# Changing a nanobody's interface with ribosomal protein bS16

The target is small ribosomal subunit protein bS16 from unclassified Elusimicrobiota.

Target sequence: MAVAIKLKRIGKTLKPVYRVVVIHSKKRCQGAPIEELGHYNPSNKKDIFLNMERINHWIKIGAIVSDTVKGLIKKQTEVLKSI

Starting nanobody, numbered sequentially along the chain: QVKLQESGGGLVQPGGSLRLSCASSVPISRFYFMGWYRQAPGKQRELVAGIFSDGTTLYADSVKGRFTISRDDAKNTVFLQMNSLTTEDTAVYYCNAREPRRYGTIIYWGQGTQVTVSS

Predicted complex (target, then binder):
Amino acid sequence: MAVAIKLKRIGKTLKPVYRVVVIHSKKRCQGAPIEELGHYNPSNKKDIFLNMERINHWIKIGAIVSDTVKGLIKKQTEVLKSI
Amino acid sequence: QVKLQESGGGLVQPGGSLRLSCASSVPISRFYFMGWYRQAPGKQRELVAGIFSDGTTLYADSVKGRFTISRDDAKNTVFLQMNSLTTEDTAVYYCNAREPRRYGTIIYWGQGTQVTVSS
Repeated sequence: MAVAIKLKRIGKTLKPVYRVVVIHSKKRCQGAPIEELGHYNPSNKKDIFLNMERINHWIKIGAIVSDTVKGLIKKQTEVLKSI
Repeated sequence: QVKLQESGGGLVQPGGSLRLSCASSVPISRFYFMGWYRQAPGKQRELVAGIFSDGTTLYADSVKGRFTISRDDAKNTVFLQMNSLTTEDTAVYYCNAREPRRYGTIIYWGQGTQVTVSS
């Protein structure tokens, strides 16, 4: 069974907000995610949170990390350095 | 309401050491990140060191090998051990904490503590 760490869009079409979630990779966001691991608001780039402890746990189990989430992991460090 | 209180700043000679403390009015387990930032006169505030809830640390290149950040969850306190200080380390040092919410992030700042490195 494969799982993936992906963004899940929530909120209004004009100003989307994203959850970082782990879900079954064979099903395209069918039903609830397995776990919520963070959030990202593109309209406020400083509003980024990734629970790295839980993300690393799922990676250790074999979760596939989407390219977008990989980018957000790098971005969290950049945000912390720039405030 | 969350309050962060810095202590341990002061005047020290080059080559000396200081230990800064940041006491939180709430359990620091609420924060996914705590860090020290500094601002020298006429300069932008910069990250010095940070620590995530899982113990992972982050340091500015200019302080690597000289400064050590640590946390004590039982005391709700984060520490910054500063060794081999130079005049370029002179700044106001601010404690920072970031708390996740379901929507957004709350950022807390302390009042700052002055560190002066001078002969």

Every structure and change in binding described here is computed, not measured.

1. The first change is T105V in the binder's CDR3, where Thr105 hydrogen bonds to target His39 and Asp47. Predicted affinity increases, and this mutant becomes the parent. Val105 only grazes target His39 and the stretch from Lys46 to Phe49, while binder Ile107 gains contact with target Lys46. Valine has a methyl in place of threonine's hydroxyl, so the loop may settle better without a polar group to satisfy here.

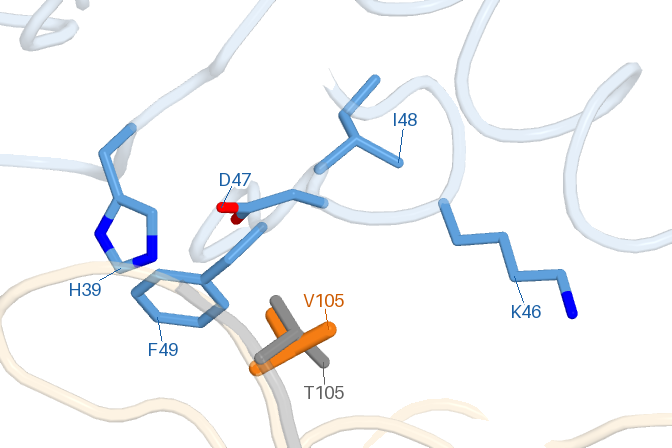
T105V beside target His39 and Lys46 to Phe49, with the old side chain gray, the new one orange and target residues blue. Only one of the repeated predictions is pictured each time, with dashes for its possible hydrogen bonds; the text counts only contacts that most of the models share.

2. R101S and G104Y alter CDR3, where Arg101 lightly touches target His39 and the Gly104 backbone hydrogen bonds to it. The mutant scores far below the parent. Ser101 keeps its light contact, but Tyr104 loses the bond and only skims target His39 and Asp47. Binder Trp109 also leaves target Ile83. A bulky ring may fit this loop poorly, though either change could be responsible.

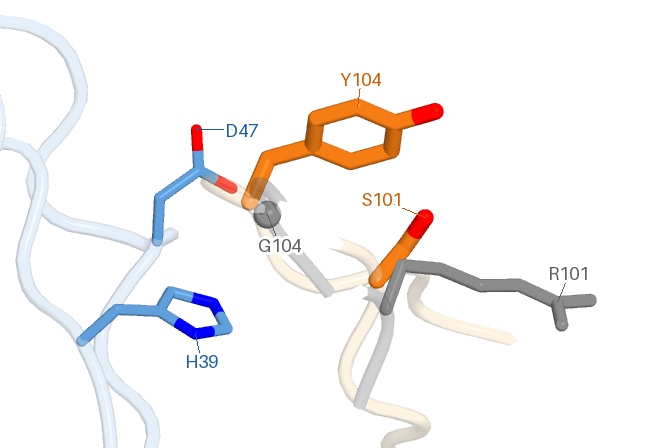
G104Y and R101S with target His39 and Asp47.

3. G104S puts a small side chain on the binder glycine whose backbone bonds to target His39. Predicted binding is about the same, and the parent is kept. Ser104 loses that bond, and binder Arg102 loses its backbone bond to target Arg19. Binder Val105, however, now rests against target Asp47 and forms a backbone hydrogen bond with it, which may balance the losses.

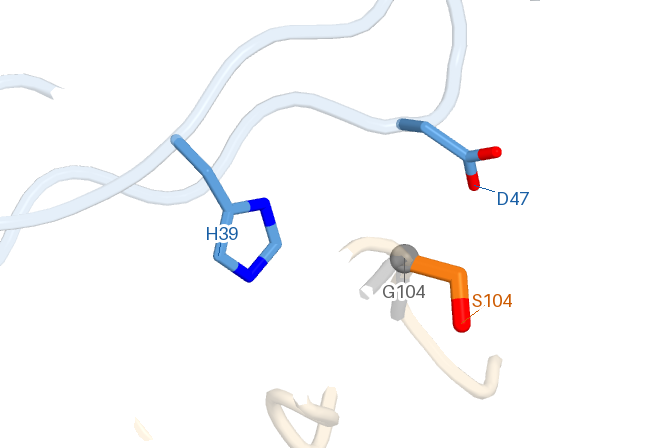
G104S with target His39 and Asp47.

4. Y32L replaces a CDR1 tyrosine that hydrogen bonds to the backbone of target Ile48 and lies against Phe49 on the same strand. Predicted binding is much weaker. The mutant cannot be placed reliably on the target, so its contacts are unknown. Leucine is hydrophobic but has neither a flat ring nor a polar tip, suggesting that hydrophobicity alone is not enough here.

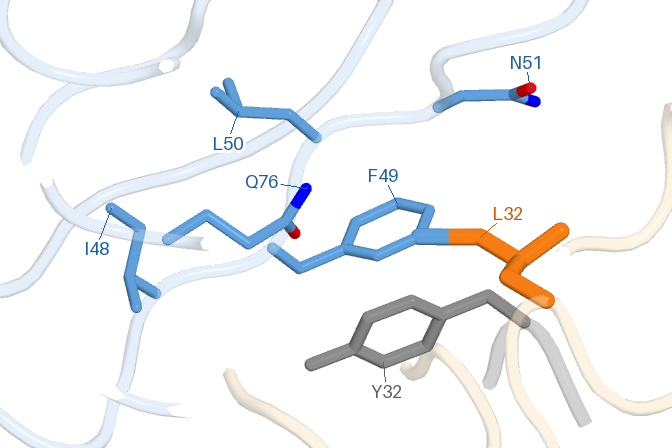
Y32L with target Ile48, Phe49, Leu50, Asn51 and Gln76.

5. R102S and G104I change CDR3 residues whose backbones hydrogen bond to target Arg19 and His39, respectively. The pair is expected to reduce affinity greatly, and no trustworthy binding arrangement emerges. Isoleucine branches close to the backbone and may restrict the loop shape these bonds need, but its effect cannot be separated from the loss of arginine.

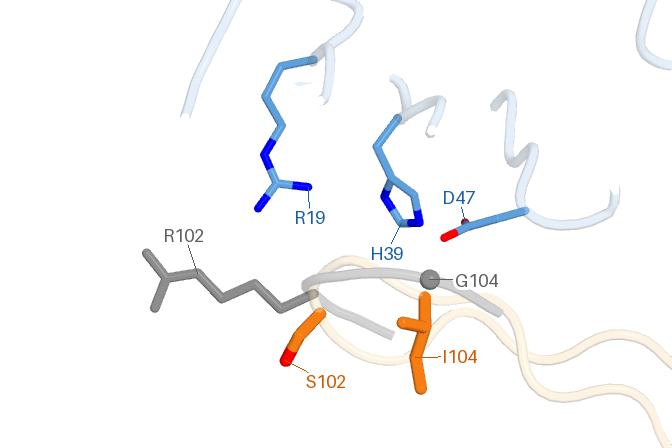
G104I and R102S laid onto the parent's pose, with target Arg19, His39 and Asp47.

6. F33Y in CDR1 accompanies F52L in CDR2. Both phenylalanines lean on Leu80 in a target helix, and Phe52 also contacts target Gln76. Predicted binding is stronger, and both changes join T105V in the new parent. Tyr33 keeps the Leu80 contact, Leu52 only brushes the helix, and binder Leu58 moves from target Thr77 to Leu80. The smaller residue at 52 may let its neighbours fit around Leu80, although neither change can be credited alone.

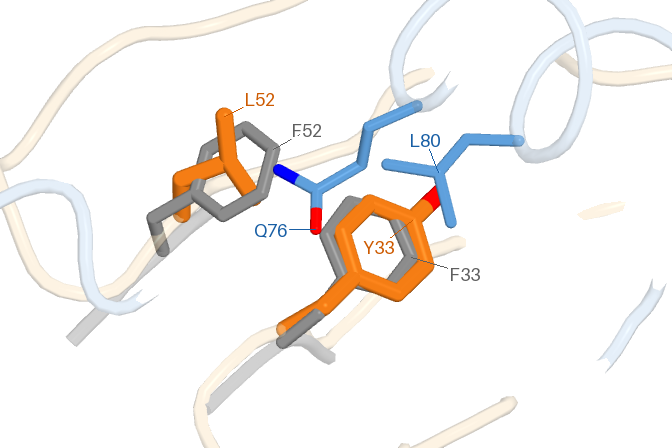
F52L and F33Y with target Gln76 and Leu80.

7. R98A and R101N remove two CDR3 arginines. Arg98 hydrogen bonds to the backbone of target Lys46 and lies against target Leu80, while Arg101 just reaches target His39. Predicted affinity decreases sharply. Asn101 retains its faint contact, but Ala98 has no consistent partner, the binder shifts, and binder residues 102 to 104 lose contacts with target Arg19 and His39. Losing Arg98 is the likelier cause, since alanine cannot span the same distance.

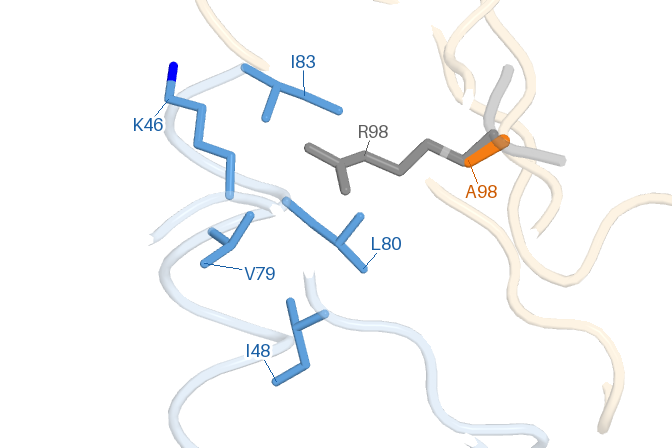
R98A with target Lys46, Ile48, Val79, Leu80 and Ile83.

8. Y32R and D54K add positive charge to CDR1 and CDR2. Tyr32 engages target Ile48 and Phe49, while Asp54 sits against target Met52 and Glu53 and hydrogen bonds to Asn56 in the same helix. This mutant scores far below the parent, and its position on the target is uncertain. Any attraction between the new lysine and target Glu53 apparently fails to make up for the interactions given up.

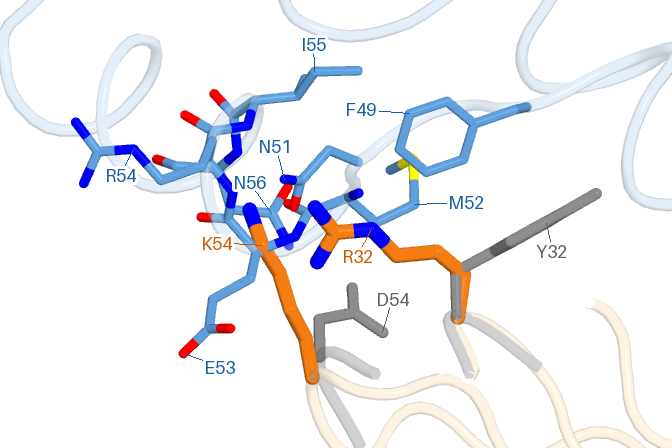
Y32R and D54K laid onto the parent's pose, with target Phe49 and Asn51 to Asn56.

9. L52E and P100Y replace binder Leu52, which skims target Gln76 and Leu80, and CDR3 Pro100, which rests on target Phe49. Predicted binding is far weaker, with no dependable model of the complex. Glutamate may be costly beside the hydrophobic Leu80, and tyrosine may crowd the space that the compact, rigid proline fills. Either could account for the result.

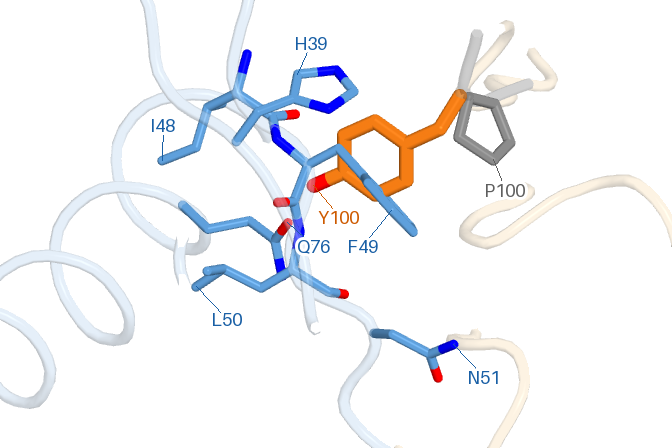
P100Y laid onto the parent's pose, with target residues including His39, Ile48 and Phe49.

10. D54Q and Y103D change binder Asp54, which contacts target Met52, Glu53 and Asn56, and CDR3 Tyr103, which lies against target Arg19. Predicted affinity decreases. Gln54 stays against Met52 and Glu53 but loses the hydrogen bond to Asn56. Asp103 forms a salt bridge with Arg19, while binder Arg102 loses its backbone bond to that residue. The new charge pair seems too small a return for the lost bonds and ring contact.

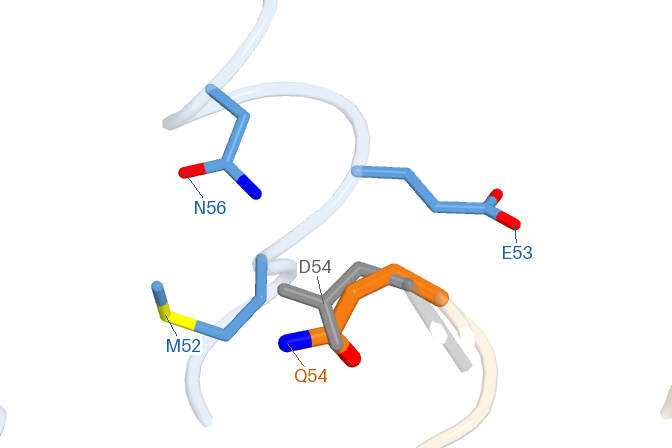
D54Q with target Met52, Glu53 and Asn56.

11. Y103K and G104N replace the CDR3 tyrosine on target Arg19 and the glycine bonded to target His39. The mutant scores level with the parent and is not carried forward. Lys103 only grazes target Ile10, Val17 and His39, while Asn104 preserves the backbone bond. Binder Val105 gains packing and a backbone bond with target Asp47, possibly offsetting the missing ring.

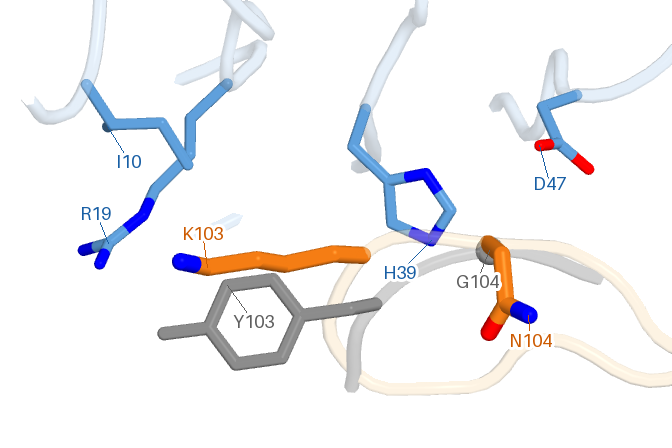
Y103K and G104N with target Ile10, Arg19, His39 and Asp47.

12. R98G removes the binder side chain that reaches both the backbone of target Lys46 and target Leu80. This is expected to reduce affinity severely, and the mutant has no well-defined placement. Because the change comes alone, it points directly to Arg98. Arginine's long stem and hydrogen-bonding tip probably brace the interface, and glycine may also loosen the base of CDR3.

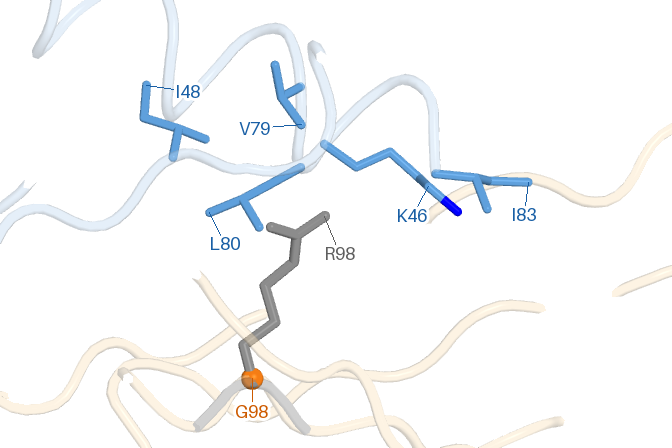
R98G laid onto the parent's pose, with target Lys46, Ile48, Val79, Leu80 and Ile83.

13. S53L enlarges a CDR2 serine in light contact with target Met52 and Glu53. The mutant scores below the parent. Leu53 merely brushes Glu53 and gains no close packing. A hydrophobic side chain is probably a poor match for this charged residue and the polar backbone around it.

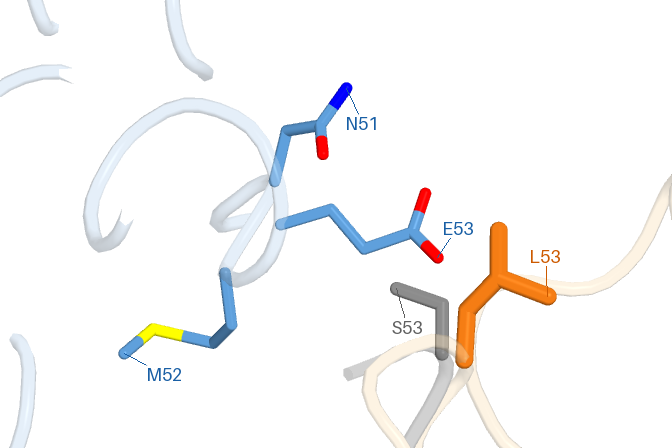
S53L with target Asn51, Met52 and Glu53.

14. Y32D puts a short acid in place of the binder tyrosine on target Ile48 and Phe49. Predicted binding is weaker. Asp32 still contacts Phe49 but loses the bond to the Ile48 backbone. Binder Arg98 leaves target Lys46 to bond with that backbone and with target Gln76, and binder Arg45 bonds to the backbone of target Ile83. This rearrangement may explain why the penalty is milder than for Y32L in an earlier parent.

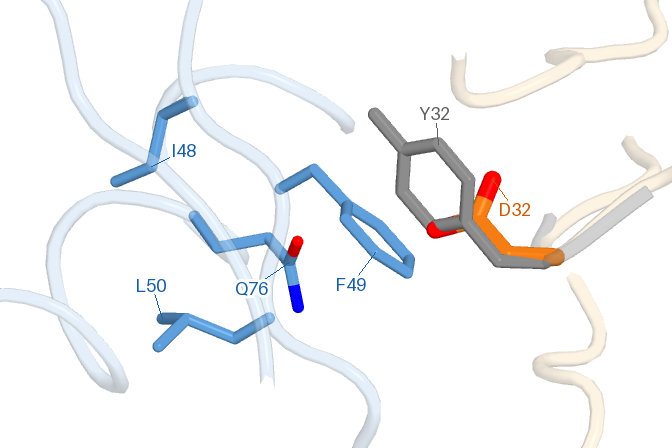
Y32D with target Ile48, Phe49, Leu50 and Gln76.

15. S53D places a negative charge where binder Ser53 lightly touches target Met52 and Glu53. Predicted affinity is essentially unchanged, so the parent stays. Asp53 hydrogen bonds to the backbone of both residues. A carboxylate suits the exposed amides at the start of a helix, but the cost of shedding water and approaching Glu53 may cancel the gain.

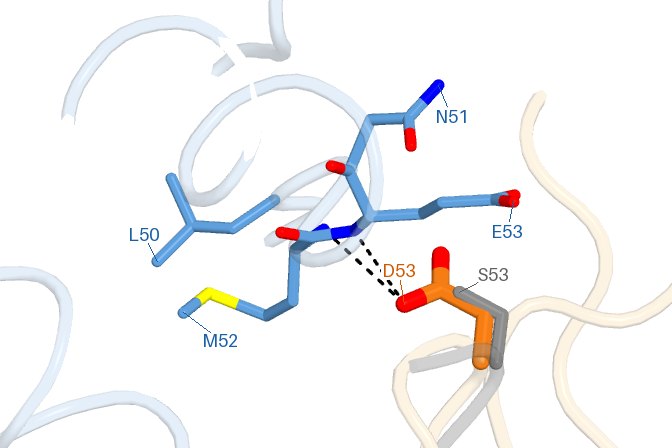
S53D with target Leu50, Asn51, Met52 and Glu53.

16. G104K adds a long, charged side chain where the binder backbone bonds to target His39. The mutant scores about even with the parent, which is retained. Lys104 keeps the bond, binder Tyr103 gains contact with His39, and binder Val105 engages target Asp47, but binder Arg102 loses its bond to target Arg19. The loop seems able to accommodate a flexible side chain by trading contacts.

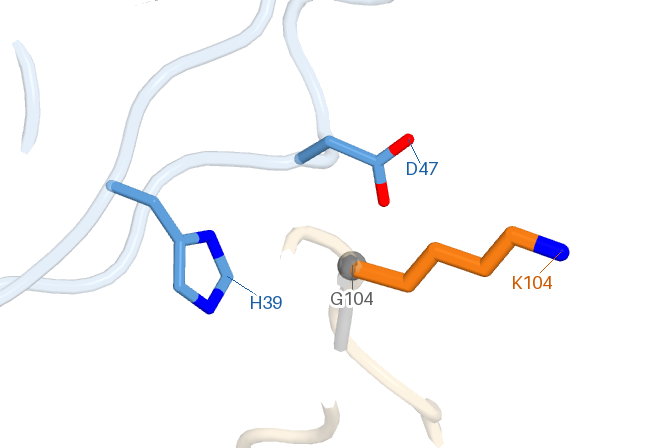
G104K with target His39 and Asp47.

17. L52F restores the original CDR2 phenylalanine, and E99D shortens a CDR3 acid. Leu52 skims target Gln76 and Leu80, while Glu99 has no lasting target contact. Predicted affinity decreases. Phe52 rests on Leu80, and Asp99 finds no steady partner. Binder Leu58 loses Leu80, and binder Asp54 loses target Met52 and Asn56. The ring may hold its CDR2 neighbours away from the target, although an effect of E99D on loop shape cannot be excluded.

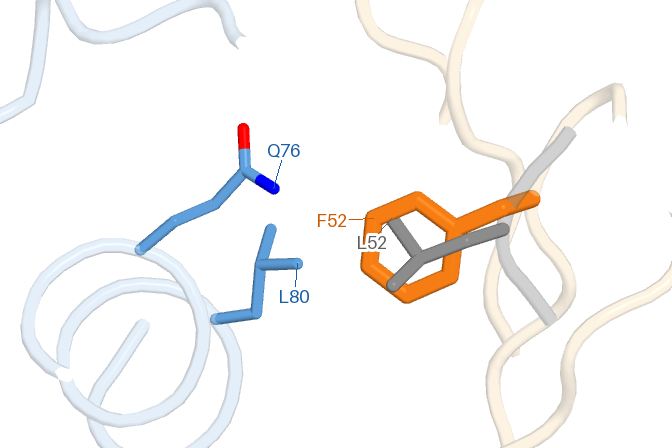
L52F with target Gln76 and Leu80.

The best design overall is mutant 6, which carries F33Y, F52L and T105V. It scores far above the starting nanobody, and its interface is predicted with confidence.

Final sequence: QVKLQESGGGLVQPGGSLRLSCASSVPISRFYYMGWYRQAPGKQRELVAGILSDGTTLYADSVKGRFTISRDDAKNTVFLQMNSLTTEDTAVYYCNAREPRRYGVIIYWGQGTQVTVSS

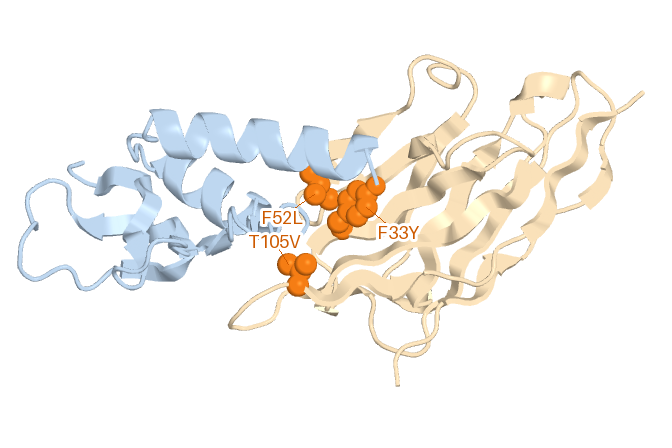
The whole final complex, with the target pale blue, the binder pale orange and the side chains changed by F33Y, F52L and T105V as orange spheres.

The predictions favor a binder that engages both the target's Lys46 to Phe49 stretch and the hydrophobic surface around its Leu80. The clearest requirements are binder Tyr32, whose ring meets target Phe49 while it bonds to the Ile48 backbone, and binder Arg98, which is long enough to link the two regions. Around Leu80, they favor binder Tyr33 together with the modestly sized Leu52, a pairing that appears to make room for Leu58. Framework residues Tyr37 and Leu47, with Trp109, cover the target's C-terminal end, though none was varied.

Elsewhere on the binder, valine is preferred to threonine at 105, despite making fewer hydrogen bonds. Asp54 and Pro100 seem worth keeping, but that evidence comes only from paired changes. Position 104 tolerates serine, lysine and, alongside Y103K, asparagine, and position 53 tolerates aspartate, all without predicted gain.

The predictions argue against replacing Tyr32, shortening Arg98 or placing leucine at 53. Less certainly, they disfavor a ring or an acid at 52 and tyrosine or isoleucine at 104. A new hydrogen bond or salt bridge does not by itself promise stronger predicted binding, so each change should be weighed along with what its neighbours gain or lose.